Interviewer: The target is a YokU family protein from Bacillaceae: MIERFECEWCGEEEAYRSRGPVFWELPDGSRAIEITGTPQVFCSGCGIVFTEEAVTIELEDQLLLIDTKPLGEKISYRDLMKIERKLKRNYFRFD

The starting design is a 70-residue minibinder: HHVEYVMKIRELDNGRWRFIFIAVAPTRRRAERAIASVLRRRGIRYIRSGDTWWFLPNRLAYVSLYERRV

Co-folded model of the target and the binder:
């Protein structure tokens, strides 16, 4: 069965990991894209869906470092994370 | 009518704002309860200004809440 754990938001033991769509604003603010199959947590106790910190950081970093112009409105998490990064590291924040 | 309530936690790190969490709630009431719960669980004091909860004492992090149509 699905492994349940303590929800970071409500504290109930009703959170579990899944994959699903997230809407993510591009770093330039021009639009949001749907990222399908994104690792996320759902809590049946409070109804909250969230992305864990590590996933959030990876998505933010990837979107900052790739050319987002050719992206459509929808892309899978796997395909997004495979896109070759461009070398614009001079504005890279630590972490 | 498909709306969702987005909660973002950001913190200032080396002069730049970065995300820590993004979460979505189905109603405003649940979003507000979740924010209060997570701040209590983390022992974070705050001042709320509208839909932004600024973490005290230094205001180097915050939670924002906004409605998004899906």
């Amino acid at each position: 069965m699905i492994e349940r754990f303590e929800c970071e938001w409500c504290g109930e033991e009703e959170a579990y990991r899944s994959r699903g769509p997230v809407f993510w604003e591009l770093p330039d603010g021009s639009r949001a894209i749907e990222i399908t199959g994104t690792p996320q947590v759902f809590c049946s106790g409070c109804g909250i869906v969230f992305t864990e910190e590590a996933v959030t950081i990876e998505l933010e970093d990837q979107l900052l470092l790739i050319d987002t112009k050719p992206l459509g409105e929808k892309i899978s998490y796997r395909d997004l994370m495979k896109i070759e990064r461009k070398l614009k590291r001079n504005y890279f924040r630590f972490d | 009518h498909h709306v969702e309530y987005v909660m973002k936690i950001r913190e200032l790190d080396n002069g730049r704002w970065r995300f820590i969490f993004i979460a979505v709630a189905p109603t405003r009431r649940r979003a507000e309860r979740a924010i209060a719960s997570v701040l209590r669980r983390r022992g974070i004091r705050y001042i709320r200004s509208g839909d932004t909860w600024w973490f005290l004492p230094n205001r180097l992090a915050y939670v924002s809440l906004y409605e998004r149509r899906v």

Where do they meet?

Designer: The binder's second strand pairs with the target backbone at Val49 and Thr51. Its first two strands and its helix surround target Trp9, and the site also holds several target glutamates. Every structure and binding effect here is a computational judgment, not a measurement. Residues are the binder's unless I assign them to the target.

Interviewer: What happens with N14V, A23M and S37L?

Designer: Predicted binding is sharply reduced. Ala23 lay against target Trp9 and Phe50, Ser37 hydrogen-bonded to that tryptophan's backbone, and Asn14 had no lasting contact. Methionine may crowd the site, but no reliable pose emerges to show it.

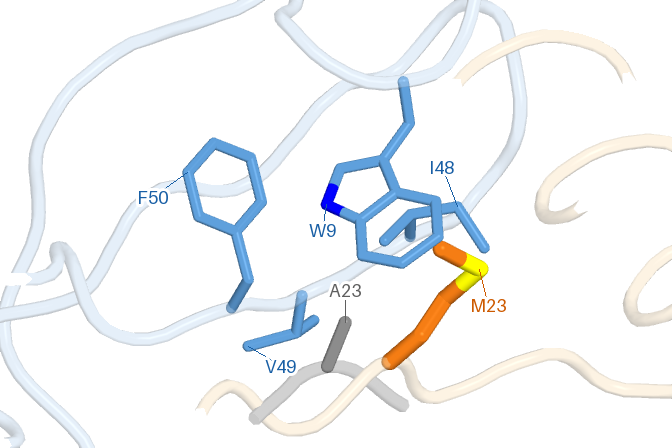
A23M overlaid on the earlier pose near target Trp9 and Phe50, with the old side chain gray, the new orange and target residues blue. Dashes in these pictures mark polar contacts in a single prediction; the text goes by what most predictions agree on, which may be fewer bonds.

Interviewer: And R18P, in the second strand?

Designer: It ranks about the same and is not kept. Arg18 only grazed target Glu53 and Ile57, so proline probably gives up little by losing touch.

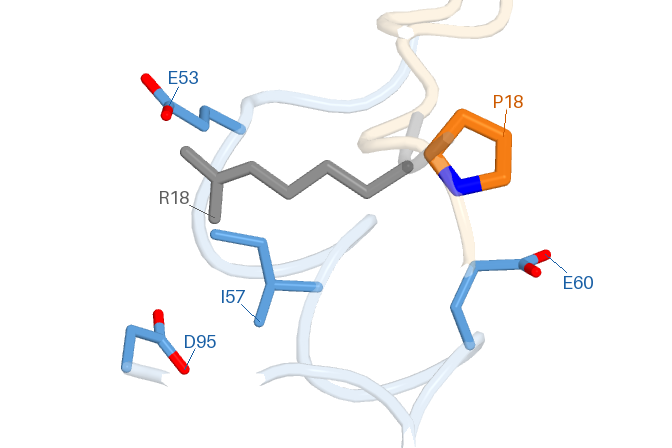
R18P near target Glu53 and Ile57.

Interviewer: What about I9A, F21L and P26K?

Designer: That trial ranks worse. Ile9 rested on target Trp9, Phe21 on target Glu8, Glu52 and Glu53, and Pro26 brushed target Gly47. Smaller side chains at 9 and 21 may leave gaps, though the new pose is uncertain.

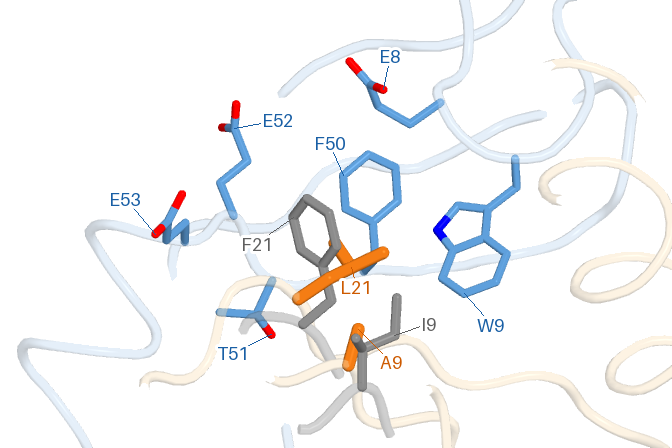
F21L and I9A near target Glu8, Trp9 and Glu53.

Interviewer: How do A34I and V70L fare?

Designer: They reduce predicted binding. Ala34, on the helix, fitted against target Trp9 and Ile48, while terminal Val70 met target Phe23. Both replacements stay hydrophobic, so bulk may be the trouble, but there is no dependable pose to check.

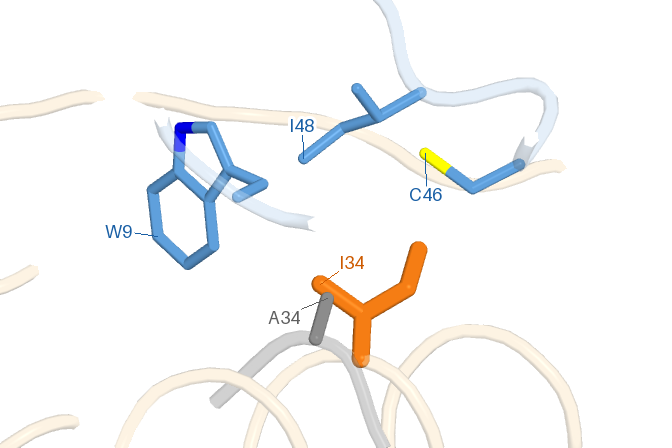
A34I near target Trp9 and Ile48.

Interviewer: And W17Q, S37F and R41Y?

Designer: The variant ranks worse, with its placement unresolved. Ser37 and Arg41 hydrogen-bonded to the target backbone, and Arg41 formed a salt bridge with target Glu6, which tyrosine cannot replace. Trp17 had no stable target contact but could matter to the fold.

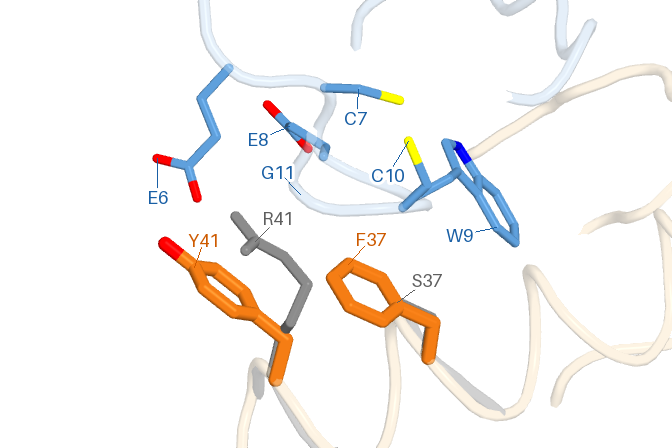
R41Y and S37F overlaid on the earlier pose near target Glu6, Glu8 and Trp9.

Interviewer: What do R18K, A25S and P26I do?

Designer: Predicted binding is reduced. All three original residues touched the target only lightly, and the variant has no trustworthy pose, so the contacts don't explain it.

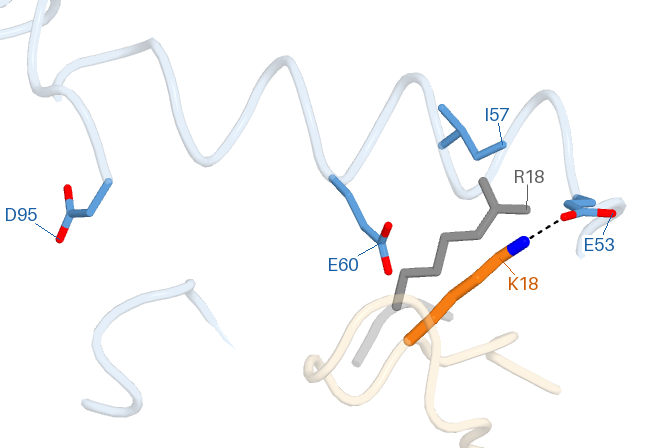
R18K near target Glu53 and Ile57.

Interviewer: And R18K with D13V?

Designer: Predicted binding is essentially unchanged, so the start remains the running best. Neither new side chain holds a target contact. Since Lys18 is tolerated here, A25S or P26I probably caused the previous loss.

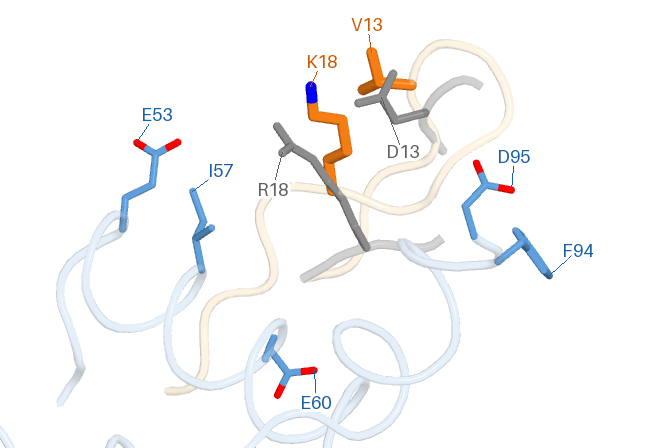
R18K and D13V near target Glu53, Ile57 and Glu60.

Interviewer: What about F21R alone?

Designer: It ranks far better and becomes the running best. Phenylalanine held a nonpolar ring among target glutamates. Arginine still lies along target Glu8 and adds a salt bridge to it. Matching that negative charge likely explains the gain, even though Phe19 loses its packing against target Glu60.

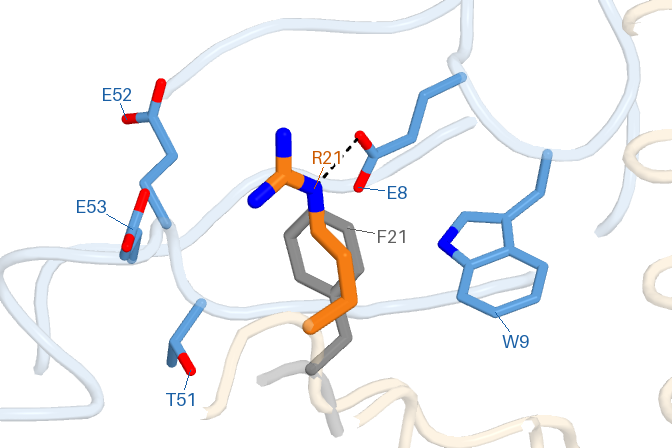
F21R near target Glu8, Glu52 and Glu53.

Interviewer: From there, F19L and R41L?

Designer: Predicted binding is greatly improved, and both carry forward. Phe19 had been skimming target Glu53 and Thr56, whereas Leu19 nestles against target Trp24, Thr56 and Glu60. Leu41 trades arginine's hydrogen bonds to the target backbone for contact with target Cys10. A closer fit at 19 is a plausible cause, but neither mutation is tested alone.

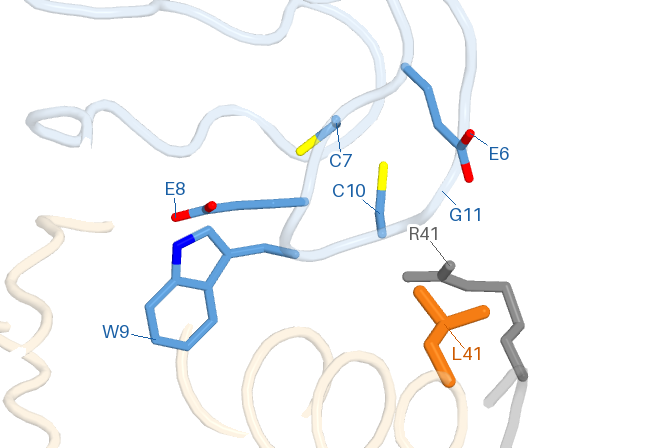
R41L near target Glu8, Trp9 and Cys10.

Interviewer: How about I22T, A23Y and R30T?

Designer: That ranks far worse, with no convincing pose. Ile22 leaned on target Trp24, and Arg30 reached the backbone of target Cys46. Threonine is more polar than the former and shorter than the latter, while tyrosine may overfill Ala23's space beside target Trp9.

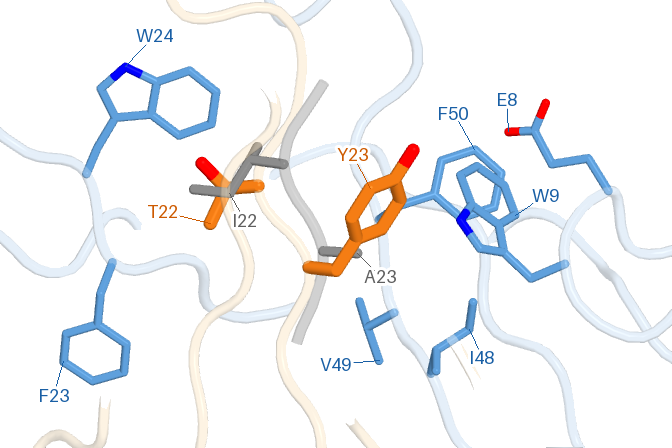
A23Y and I22T near target Trp9, Trp24 and Phe50.

Interviewer: And A34S by itself?

Designer: Predicted binding is greatly reduced. Alanine sat snugly against target Trp9 and Ile48, and serine hardly meets them. With only one mutation, the loss belongs to this position. A hydroxyl probably suits that nonpolar patch poorly, because burying it costs hydrogen bonds to water.

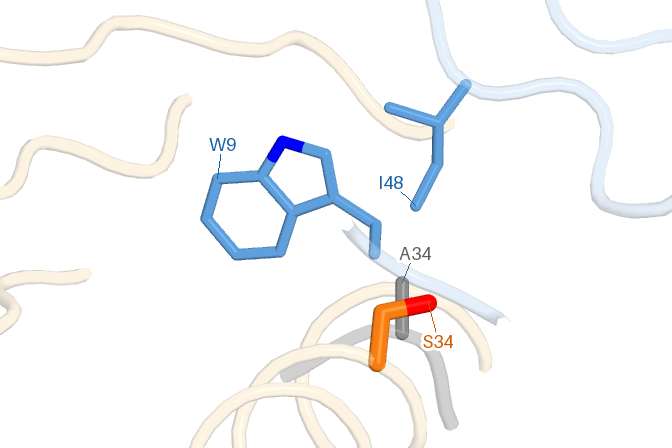
A34S near target Trp9 and Ile48.

Interviewer: What comes of D13R, V38F and L41R?

Designer: Together they rank better, making a new running best. Arg13 forms a salt bridge with target Glu53, where aspartate had no partner. Phe38 keeps valine's packing and backbone hydrogen bond with target Trp9. The restored Arg41 pairs with target Glu6 and bonds to the backbone of target Glu8 and Trp9. Nearby, Ala25 takes over from Ala34 against target Ile48. Charge pairing may help, but the credit can't be divided.

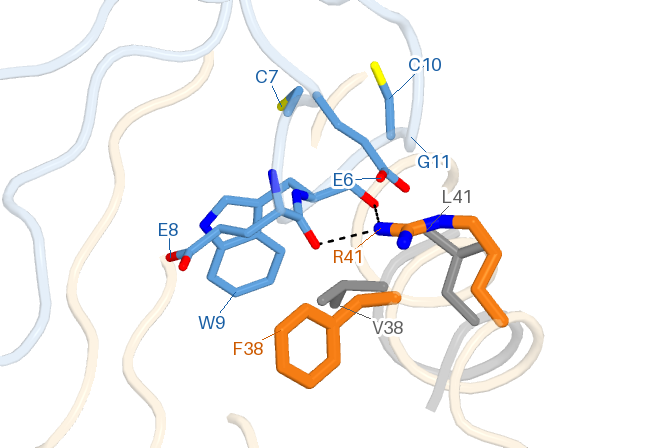
L41R and V38F near target Glu6, Glu8 and Trp9.

Interviewer: Then I9V, R41V and R68N?

Designer: These reduce predicted binding. Val9 still meets target Trp9, but Val41 drops arginine's contacts, and Asn68 loses the packing and backbone hydrogen bond at target Phe23. The shorter side chains at 41 and 68 probably lack the reach.

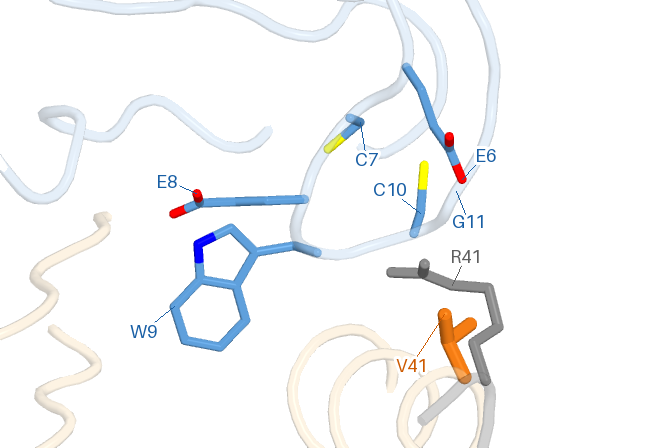
R41V near target Glu6, Glu8 and Trp9.

Interviewer: What about R13Y, A23L and A34F?

Designer: The trial ranks far worse, and the binder can't be placed reliably. Tyrosine removes the charge that paired with target Glu53. Both alanines flanking target Trp9 also grow, perhaps leaving its ring no room.

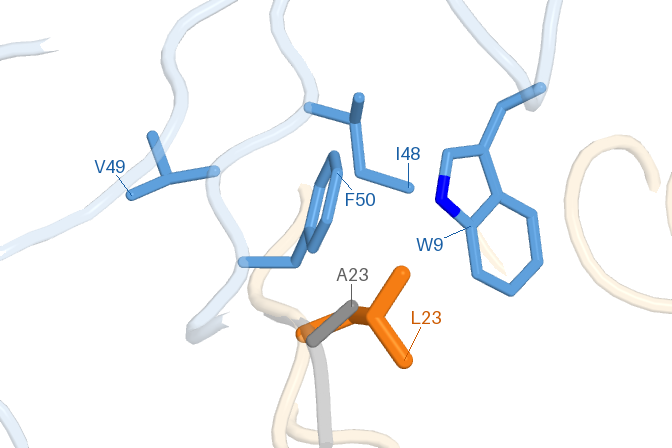
A23L near target Trp9 and Phe50.

Interviewer: And R21H with A25F?

Designer: Predicted binding is much reduced. In the running best, Arg21 bridges target Glu8 and Glu53, and Ala25 touches target Ile48. Histidine is shorter and mostly neutral, and phenylalanine is far bulkier than alanine. Either could be responsible, and the pose is too uncertain to tell.

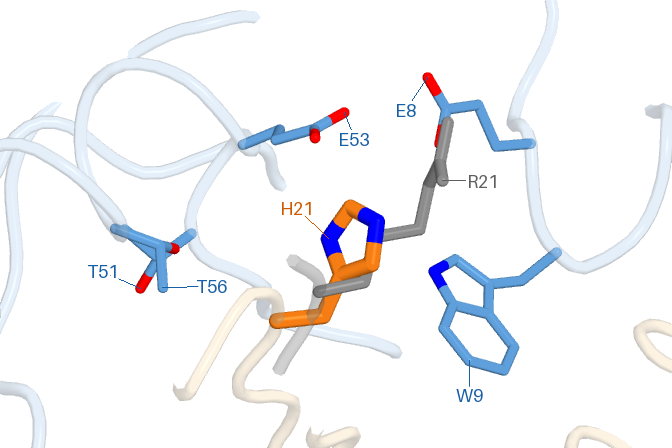
R21H near target Glu8 and Glu53.

Interviewer: How do A23L, R41A and Y66E compare?

Designer: They rank far worse. Leu23 adds contact with target Ile48, and positions 18 to 20 gain contacts too, but Met7 and Lys8 lose theirs, suggesting a shifted interface. Ala41 no longer reaches the target, and Glu66 loses tyrosine's hydrogen bond to target Glu25, which it may repel. A residue can gain contacts while the design as a whole suffers.

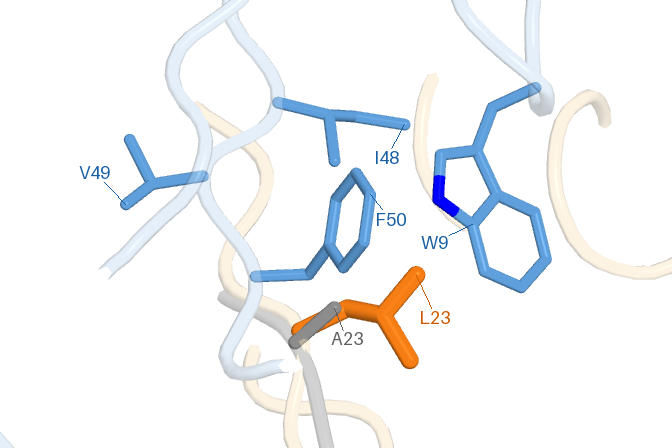
A23L near target Trp9, Ile48 and Phe50.

Interviewer: And S49E, V63I and Y66V?

Designer: Predicted binding is about unchanged, and none is kept. Position 49 stays off the interface, and Ile63 just brushes target Trp9. Val66 gives up the hydrogen bond to target Glu25, suggesting that bond is dispensable.

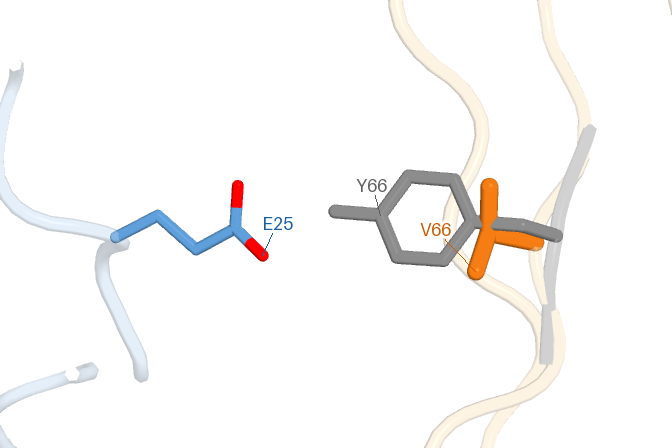
Y66V near target Glu25.

Interviewer: Which design ranks best overall?

Designer: The one carrying D13R, F19L, F21R and V38F, with arginine back at 41: HHVEYVMKIRELRNGRWRLIRIAVAPTRRRAERAIASFLRRRGIRYIRSGDTWWFLPNRLAYVSLYERRV

It ranks far better than the start, and its interface is predicted with confidence.

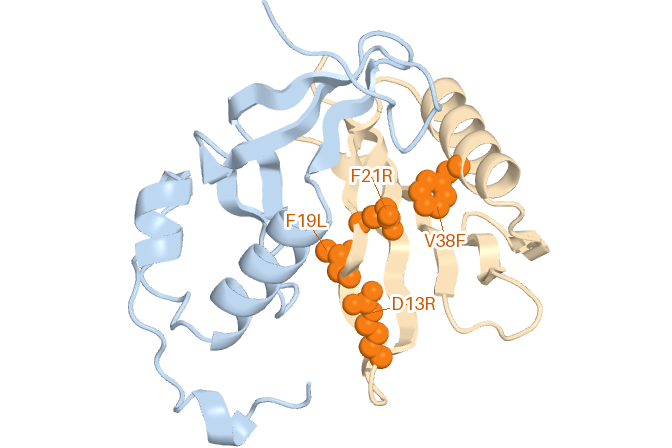
The final complex, with the target pale blue, the binder pale orange and side chains that differ from the start as orange spheres.

Interviewer: So what does this target want from a binder?

Designer: The predictions favor a paired strand, a close nonpolar fit around target Trp9, and long positive side chains facing the glutamates. Ile22 and Val24 supply the backbone pairing, while Met7, Ile9, Ala23, Ala34 and Phe38 enclose the tryptophan.

The clearest evidence is for arginine at 21, facing target Glu8 and Glu53, and for alanine over serine at 34. Leu19 against target Trp24, Arg13 by target Glu53 and Arg41 by target Glu6 are supported only by combined mutations, and leucine at 41 also appears in an improved variant.

The predictions disfavor polarity at 34 and, less certainly, added bulk at 23, 25 or 34. Every variant enlarging those alanines ranks lower, though the bulky replacements always come with other mutations. Positions 18, 49, 63 and 66 look more forgiving.